The target was a bacterial RidA family protein.

Target sequence: MTEQLIGSEPFYSTTRRAGDTLYLSGFGPVDGDLNVVGVDIIEQTRFTMAAMCRALEADGGKPGQLVRVNVFLLNMEDRDGFNEAYMEFFEGPPMPTRRLIGAGDLYKGILVEIDGVAWLGE

Starting antibody Fv (chains H: and L:, each numbered sequentially; target residues carry no prefix): VH: EVQLVESGGGLVRPGRSLRLSCTVSGFIFSYKAMSWVRQAPGKGLEWISFISVEQAGGTKEYAASVKGRFTISRDDSKNIAYLQMNSLKTEDTAVYYCTRFGLGWIPGGPTSGLDVWGQGTTVTVSS VL: DIQMTQSPSSLSASVGDRVTITCRTSQDIYDFLAWYQQKPGKAPKLLIFDASRLQTGVPSRFSGSGSGTVFTLTISSLQPEDFAAYYCQQYLSAHLTFGQGTRLEIK

The predicted pose of the binder on its target:
């Protein structure tokens, strides 16, 4: 059974499973009350990646099963800081494929938003 | 097996310098951030320094108590992290631990925080 | 830096007792909190991460709870080997600050 909705979001699913592939929505550094979490790119990335990894784990996946991530940064000068915190969630290769681009605007002025795809098969 | 081994501690007089080393094995060192934590005799744990991975710019952070006097560094080709301690003070007397920092999932299962610690090396700063 | 305050600073208890140690933070750290045990002369050992998740190899009598700014470590039935110092630590920020510690002593 694939979960359609986690939490209270009516417009999209946090995760959606299709066979062995798990699609993850965009995660950002916002809490359950939609307050921005973290004062800099390091804190915001740690919160965002932790939330994405927990959603993956809740659907039976592991972070090492991420095969793709898309990263949106508000300010491209934050790329190195983002990479620093992002790397903290991985043991090493293989890494997911990745697109990282600058966004013109992000919800509530957050510095980072990330989505991804995981392969849950073997 | 994951191991961290500190070395370089000893007795020094105030105002002098000392360099600590942390030799790592059992994981891909270049992918992990490292931290130093110290503990003065009879006192609690104090985080003092952090270094990120070089691919992300090698960002270094310091506690206010050591900033400007201590320098963290790493040599990924040798699997060694360093703590250069200059202008030592008697209040720097402590056991110094190197630690590995990680978040989320690793091959051994989920973990977060300072999951691996060395056994520590003692620095005594005394007149 | 995020300030971490543990209570009590020391605690006397007997084998078999249930004990609770509290950690309060100066700002919301969500569940980015770890608990460490340290025995005399030894390096600290990770017990609990993400506020409530038990590290591999840690006995089930240890549990963690809380989120936000108030966290607890509970030992449901003390064993002789549990008399040690306990530290909380946050890892939301780049500065990985610790609580001041709690010494758990035999009564």

Nothing here was measured: all structures and effects on binding are computed predictions.

## Variant 1: H:A56F and H:W105D

H:A56, in CDR-H2, lay against N83 and E84, while H:W105, in CDR-H3, covered E57, K62 and P63. In the computational screen, H:A56F with H:W105D was predicted to weaken binding greatly. The complex could not be modelled reliably, and the starting antibody remained the working design. Phenylalanine may have crowded the first site, and aspartate would have replaced a broad ring with a negative charge near E57, but their effects could not be separated.

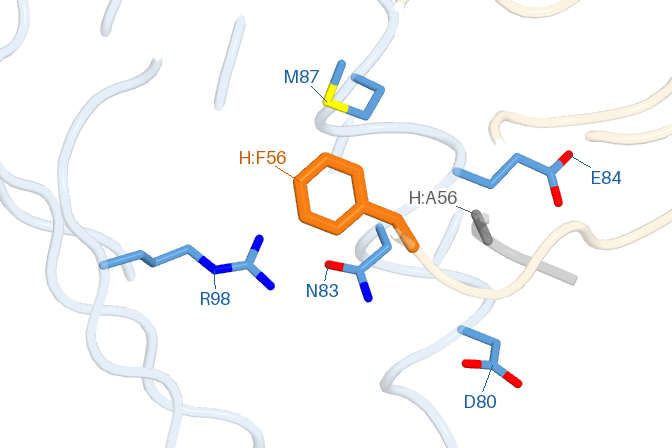
H:A56F near target N83, E84 and M87, with the old side chain in gray, the new one in orange and target residues in blue. Here and below, any dashes link polar atoms that lie close in one sampled model; a bond that most other predictions lack is treated as absent in the text.

## Variant 2: H:L103I and L:F32M

H:L103, in CDR-H3, nestled against R46, E88 and F89 and shared a backbone-to-backbone hydrogen bond with E88. L:F32, in CDR-L1, rested on R46, F47 and A50. With H:L103I and L:F32M together, predicted binding was diminished, and neither was kept. The binder's placement became uncertain. Both substitutions preserved hydrophobicity, so shape may have mattered: isoleucine branches closer to the backbone, and methionine lacks a flat ring.

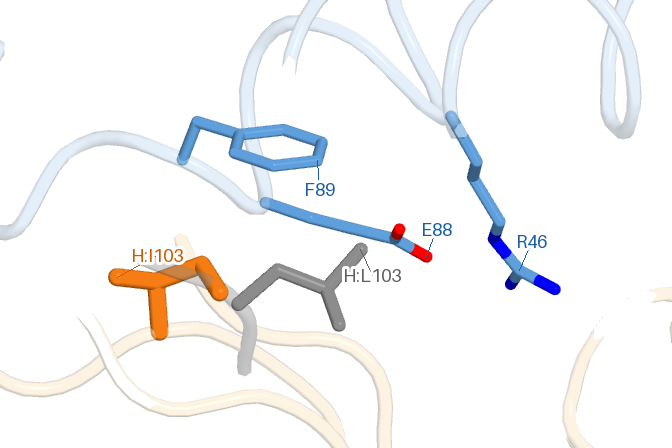
H:L103I with target R46, E88 and F89.

## Variant 3: H:V53P

H:V53, in CDR-H2, touched M87 on a target helix. It would seem that H:V53P left predicted affinity higher, and this variant became the working design. Proline maintained the M87 contact, while H:P107 lost its contact with E91. With no new interaction to explain the gain, one possibility is that proline stiffened the loop in a suitable shape while still offering methionine a nonpolar partner.

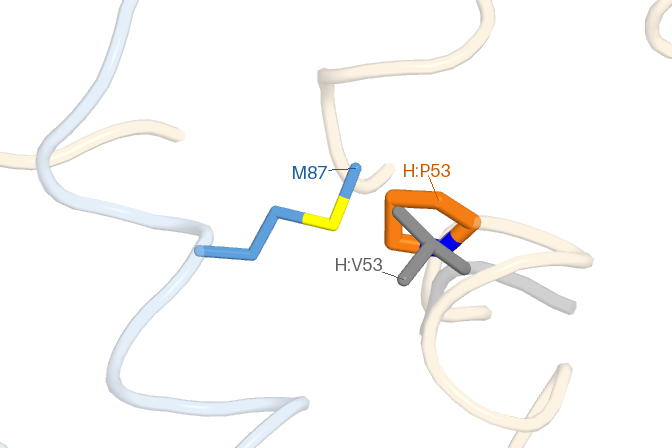
H:V53P beside target M87.

## Variant 4: H:G102S

H:G102, in CDR-H3, only grazed E88. The model indicated essentially unaltered binding for H:G102S, which was not adopted. Serine found no lasting partner on the target. A salt bridge appeared elsewhere, between L:D50 and R54, without a net benefit. The position appeared to tolerate a small polar side chain but to have little use for it.

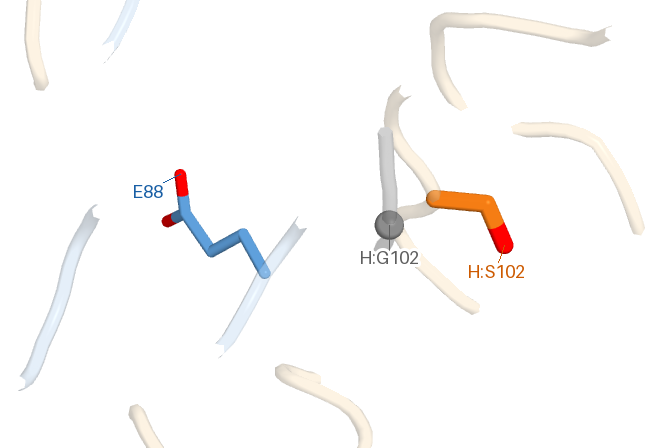
H:G102S near target E88.

## Variant 5: L:F32L

L:F32L replaced the ring lying over R46, F47 and A50, this time with no accompanying substitution. For this variant, the predicted strength of binding shrank sharply, so phenylalanine stayed. No dependable arrangement of the complex emerged. An aromatic face can meet both a neighboring phenylalanine and the flat charged group of arginine, which leucine does poorly. A need for that ring would also fit the earlier result involving methionine.

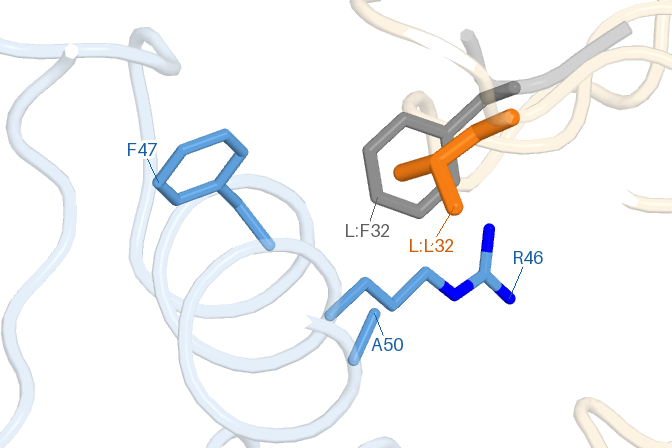
L:F32L with target R46, F47 and A50.

## Variant 6: L:D31E

L:D31, in CDR-L1, formed a salt bridge with R54. The screen predicted that L:D31E would leave binding about unchanged, and the working design retained aspartate. The longer glutamate carried the same charge but made no persistent target contact. Since the bridge disappeared at no evident cost, it probably contributed little, as is common for ion pairs exposed to water.

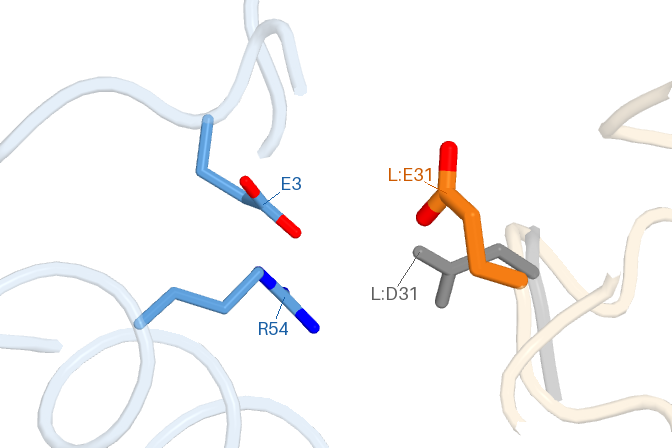
L:D31E with target E3 and R54.

## Variant 7: H:Y31H

H:Y31, in CDR-H1, spread across M87 and the target loop residues E91, G92, P93 and M95. In mutant H:Y31H, computed binding was greatly diminished, and the substitution was dropped. The model could not settle on how the partners met. Histidine is aromatic but smaller and more polar, and it likely made a poor cover for a surface rich in methionine and proline.

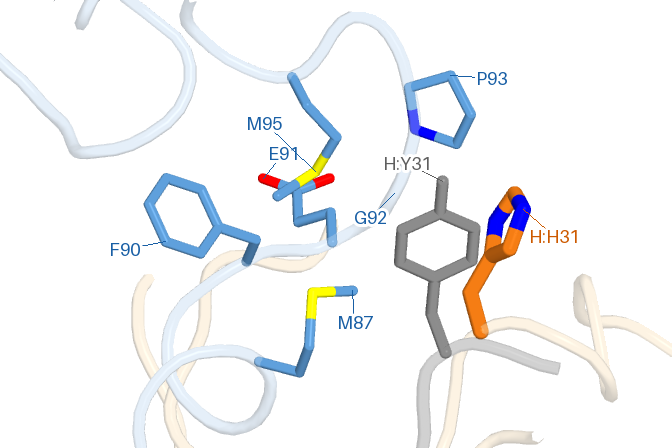
H:Y31H among target M87, F90, E91, G92, P93 and M95.

## Variant 8: L:L92Y

L:L92, in CDR-L3, leaned on E43 and hydrogen-bonded to R46 through its backbone. L:L92Y appeared to leave predicted affinity much lower, and leucine was retained. Tyrosine still touched E43, reached V37 and hydrogen-bonded to the backbone of G38. However, the bond to R46 was gone, and L:S93 lost its contact with E43. The larger ring may have shifted the loop, giving up a backbone anchor for less useful contacts.

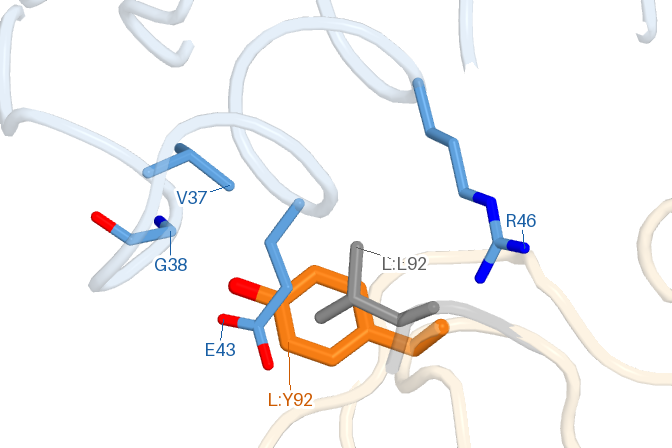
L:L92Y with target V37, G38, E43 and R46.

## Variant 9: L:S93D

L:S93, next along CDR-L3, had a backbone hydrogen bond to R46 and also lay against E43. The model returned severely impaired binding for L:S93D, leaving the working design as it was. Aspartate brought a negative charge close to E43, and the R46 bond was lost. Repulsion probably disturbed the loop, and a new contact between H:P110 and E57 did not compensate.

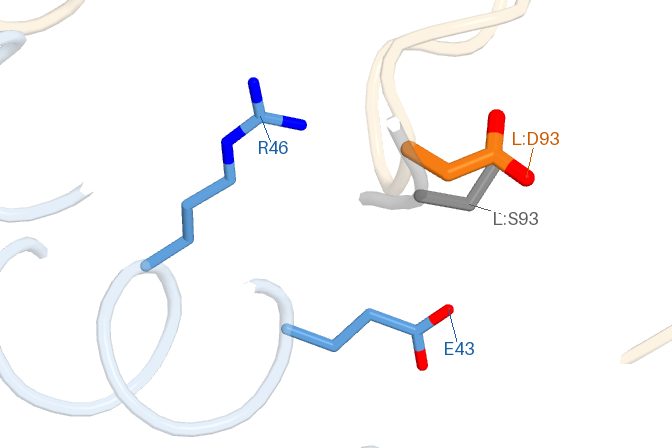
L:S93D beside target E43 and R46.

## Variant 10: H:Y31R and L:S93A

This variant replaced both the tyrosine covering M87 and the E91–M95 loop and the serine beside E43 and R46. For H:Y31R with L:S93A, the expected strength of binding fell steeply, and both were discarded. The predicted complex was too uncertain to interpret. Arginine, like histidine, may have been too polar for the patch facing H:31, despite the nearby E91. Alanine was never tested alone, so its share was unknown.

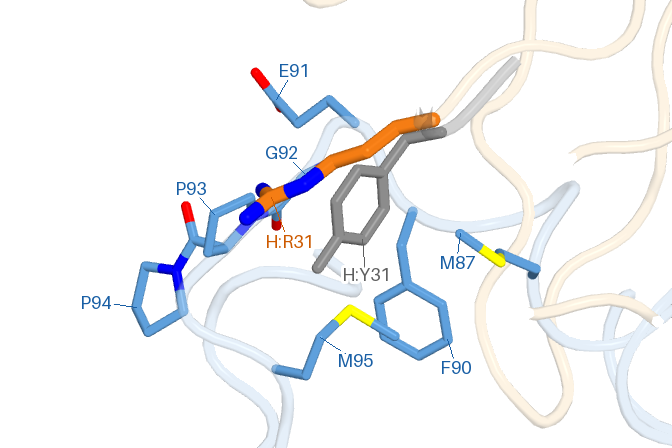
H:Y31R, with the variant laid onto the earlier design's pose, near target M87, E91, P93 and M95.

## Variant 11: H:Y31F and L:A94R

H:Y31 again faced M87 and the E91–M95 loop, while L:A94, in CDR-L3, only brushed R46. In the screen, H:Y31F with L:A94R was predicted to strengthen binding, and both entered the working design. Phenylalanine kept the tyrosine's contacts and added F90, suggesting that the site called for a hydrophobic ring and could do without the hydroxyl. Arginine extended along I42 and formed a salt bridge with E84, while H:T59 no longer rested against that glutamate. Either substitution, or both, could have supplied the gain.

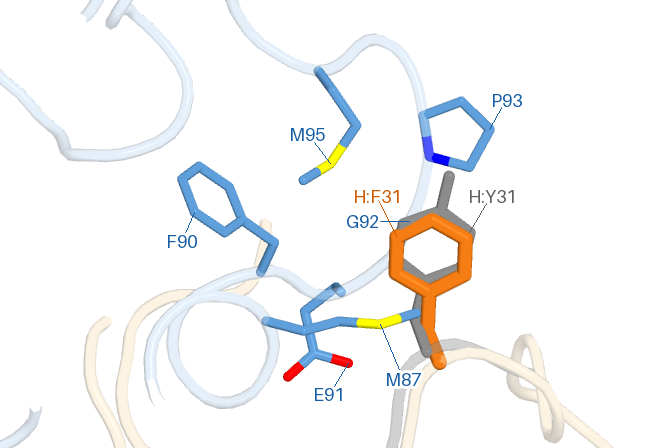
H:Y31F among target M87, F90, E91, G92, P93 and M95.

## Variant 12: H:A56K and L:R94Q

H:A56 touched E84, and the newly installed L:R94 bridged to the same glutamate while lying along I42. In the H:A56K and L:R94Q mutant, modelled binding was reduced, so neither was carried forward. Glutamine kept the I42 contact but could not form the salt bridge. Lysine at H:56 did not engage the target steadily, and H:Q55 lost contact with M87. The result was consistent with a useful positive charge at L:94, although the lysine may also have been costly.

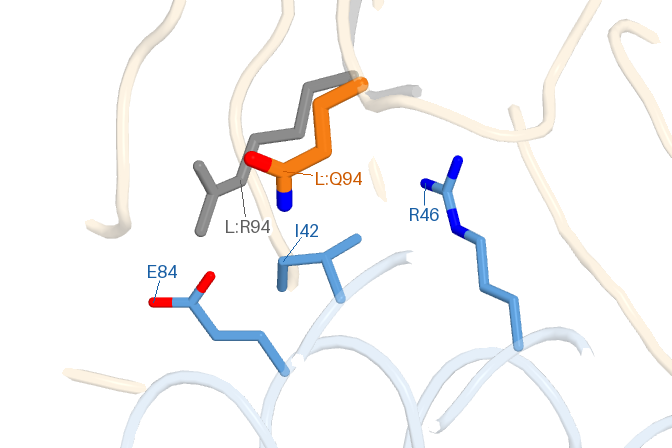
L:R94Q with target I42, R46 and E84.

## Variant 13: H:G108D

H:G108, in CDR-H3, had no sustained contact with the target. It would seem that H:G108D raised predicted affinity, and it joined the working design. Aspartate likewise stayed clear of the target, so the contacts did not explain the improvement. Replacing glycine might have restricted the long loop's flexibility.

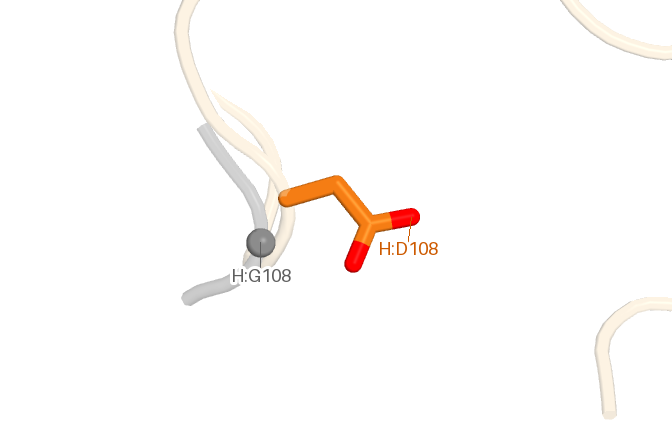
H:G108D, with no target residue close enough to be drawn.

## Variant 14: H:I106S

H:I106, also in CDR-H3, made only glancing contact with E91. Modelled binding was about the same with H:I106S, which was not taken up. Serine met E91 just as lightly, suggesting that isoleucine's hydrophobic bulk did little at the interface.

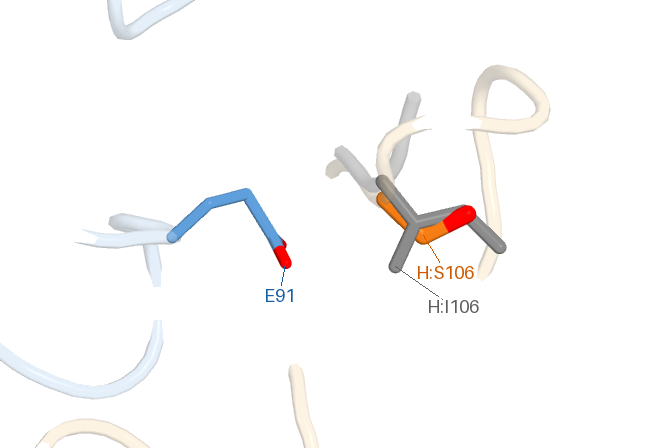
H:I106S near target E91.

## Variant 15: H:I106G and L:R94K

H:I106 still skimmed E91, and L:R94 held its I42 contact and E84 salt bridge. For the variant combining H:I106G and L:R94K, the predicted strength of binding grew, and both were kept. Glycine remained marginal to E91. Lysine preserved both of arginine's interactions and also lay against E84, which H:A56 no longer touched.

Elsewhere, H:K32 gained a salt bridge with E91 and hydrogen bonds to the backbones of E88 and F90. Removing the H:106 side chain may have let the loops settle differently, but serine there had brought no gain, and neither substitution was tested alone.

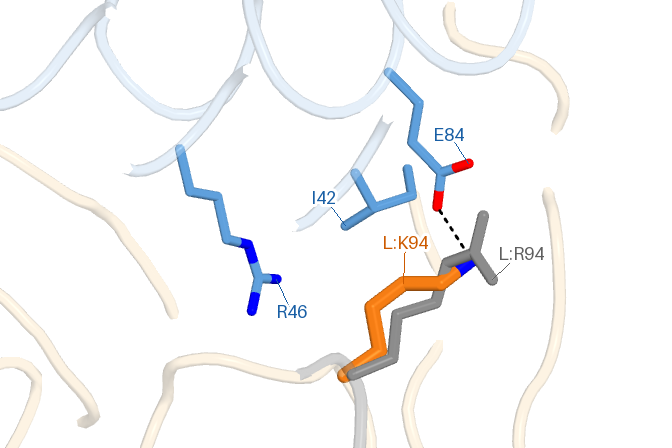
L:R94K with target I42, R46 and E84.

## The final design and what the predictions favor

Variant 15 was the best design overall. It carried H:Y31F, H:V53P, H:I106G, H:G108D and L:A94K, had a confidently modelled interface, and was predicted to bind far better than the starting antibody.

Final sequence: VH: EVQLVESGGGLVRPGRSLRLSCTVSGFIFSFKAMSWVRQAPGKGLEWISFISPEQAGGTKEYAASVKGRFTISRDDSKNIAYLQMNSLKTEDTAVYYCTRFGLGWGPDGPTSGLDVWGQGTTVTVSS VL: DIQMTQSPSSLSASVGDRVTITCRTSQDIYDFLAWYQQKPGKAPKLLIFDASRLQTGVPSRFSGSGSGTVFTLTISSLQPEDFAAYYCQQYLSKHLTFGQGTRLEIK

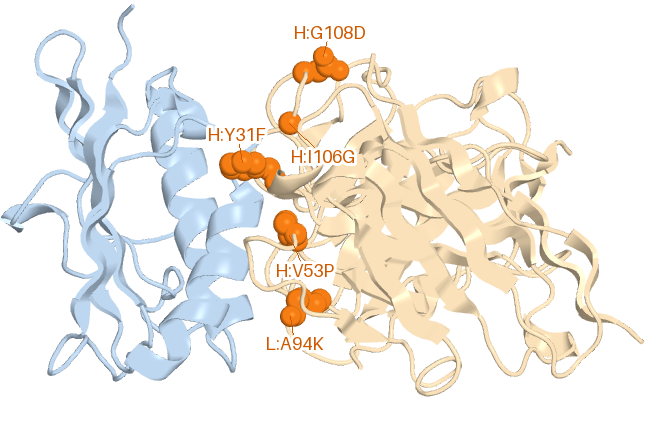
The final complex, with the target in pale blue, the binder in pale orange and side chains that differ from the start as orange spheres.

The predictions favored hydrophobic aromatic rings at two sites: phenylalanine at H:31, over M87 and the F90–M95 loop, and phenylalanine at L:32, over R46, F47 and A50. Proline suited H:53 beside M87. H:L103 against R46, E88 and F89, and H:W105 against E57, K62 and P63, also seemed worth preserving, though each was changed only as part of a pair.

Among polar interactions, the models favored keeping the CDR-L3 backbone bonded to R46, with leucine at L:92 and the small, neutral serine at L:93. The best design met the target's acidic residues with long, positive side chains: L:K94 at E84, H:K32 and H:R100 at E91, and L:R53 at E57. The bridge from L:31 to R54 appeared dispensable. H:102 and H:106 tolerated serine, and aspartate was favored at H:108 despite making no contact.

The predictions argued against more polar or charged replacements at H:31, nonaromatic ones at L:32, a bulky ring at L:92, and a negative charge at L:93 beside E43.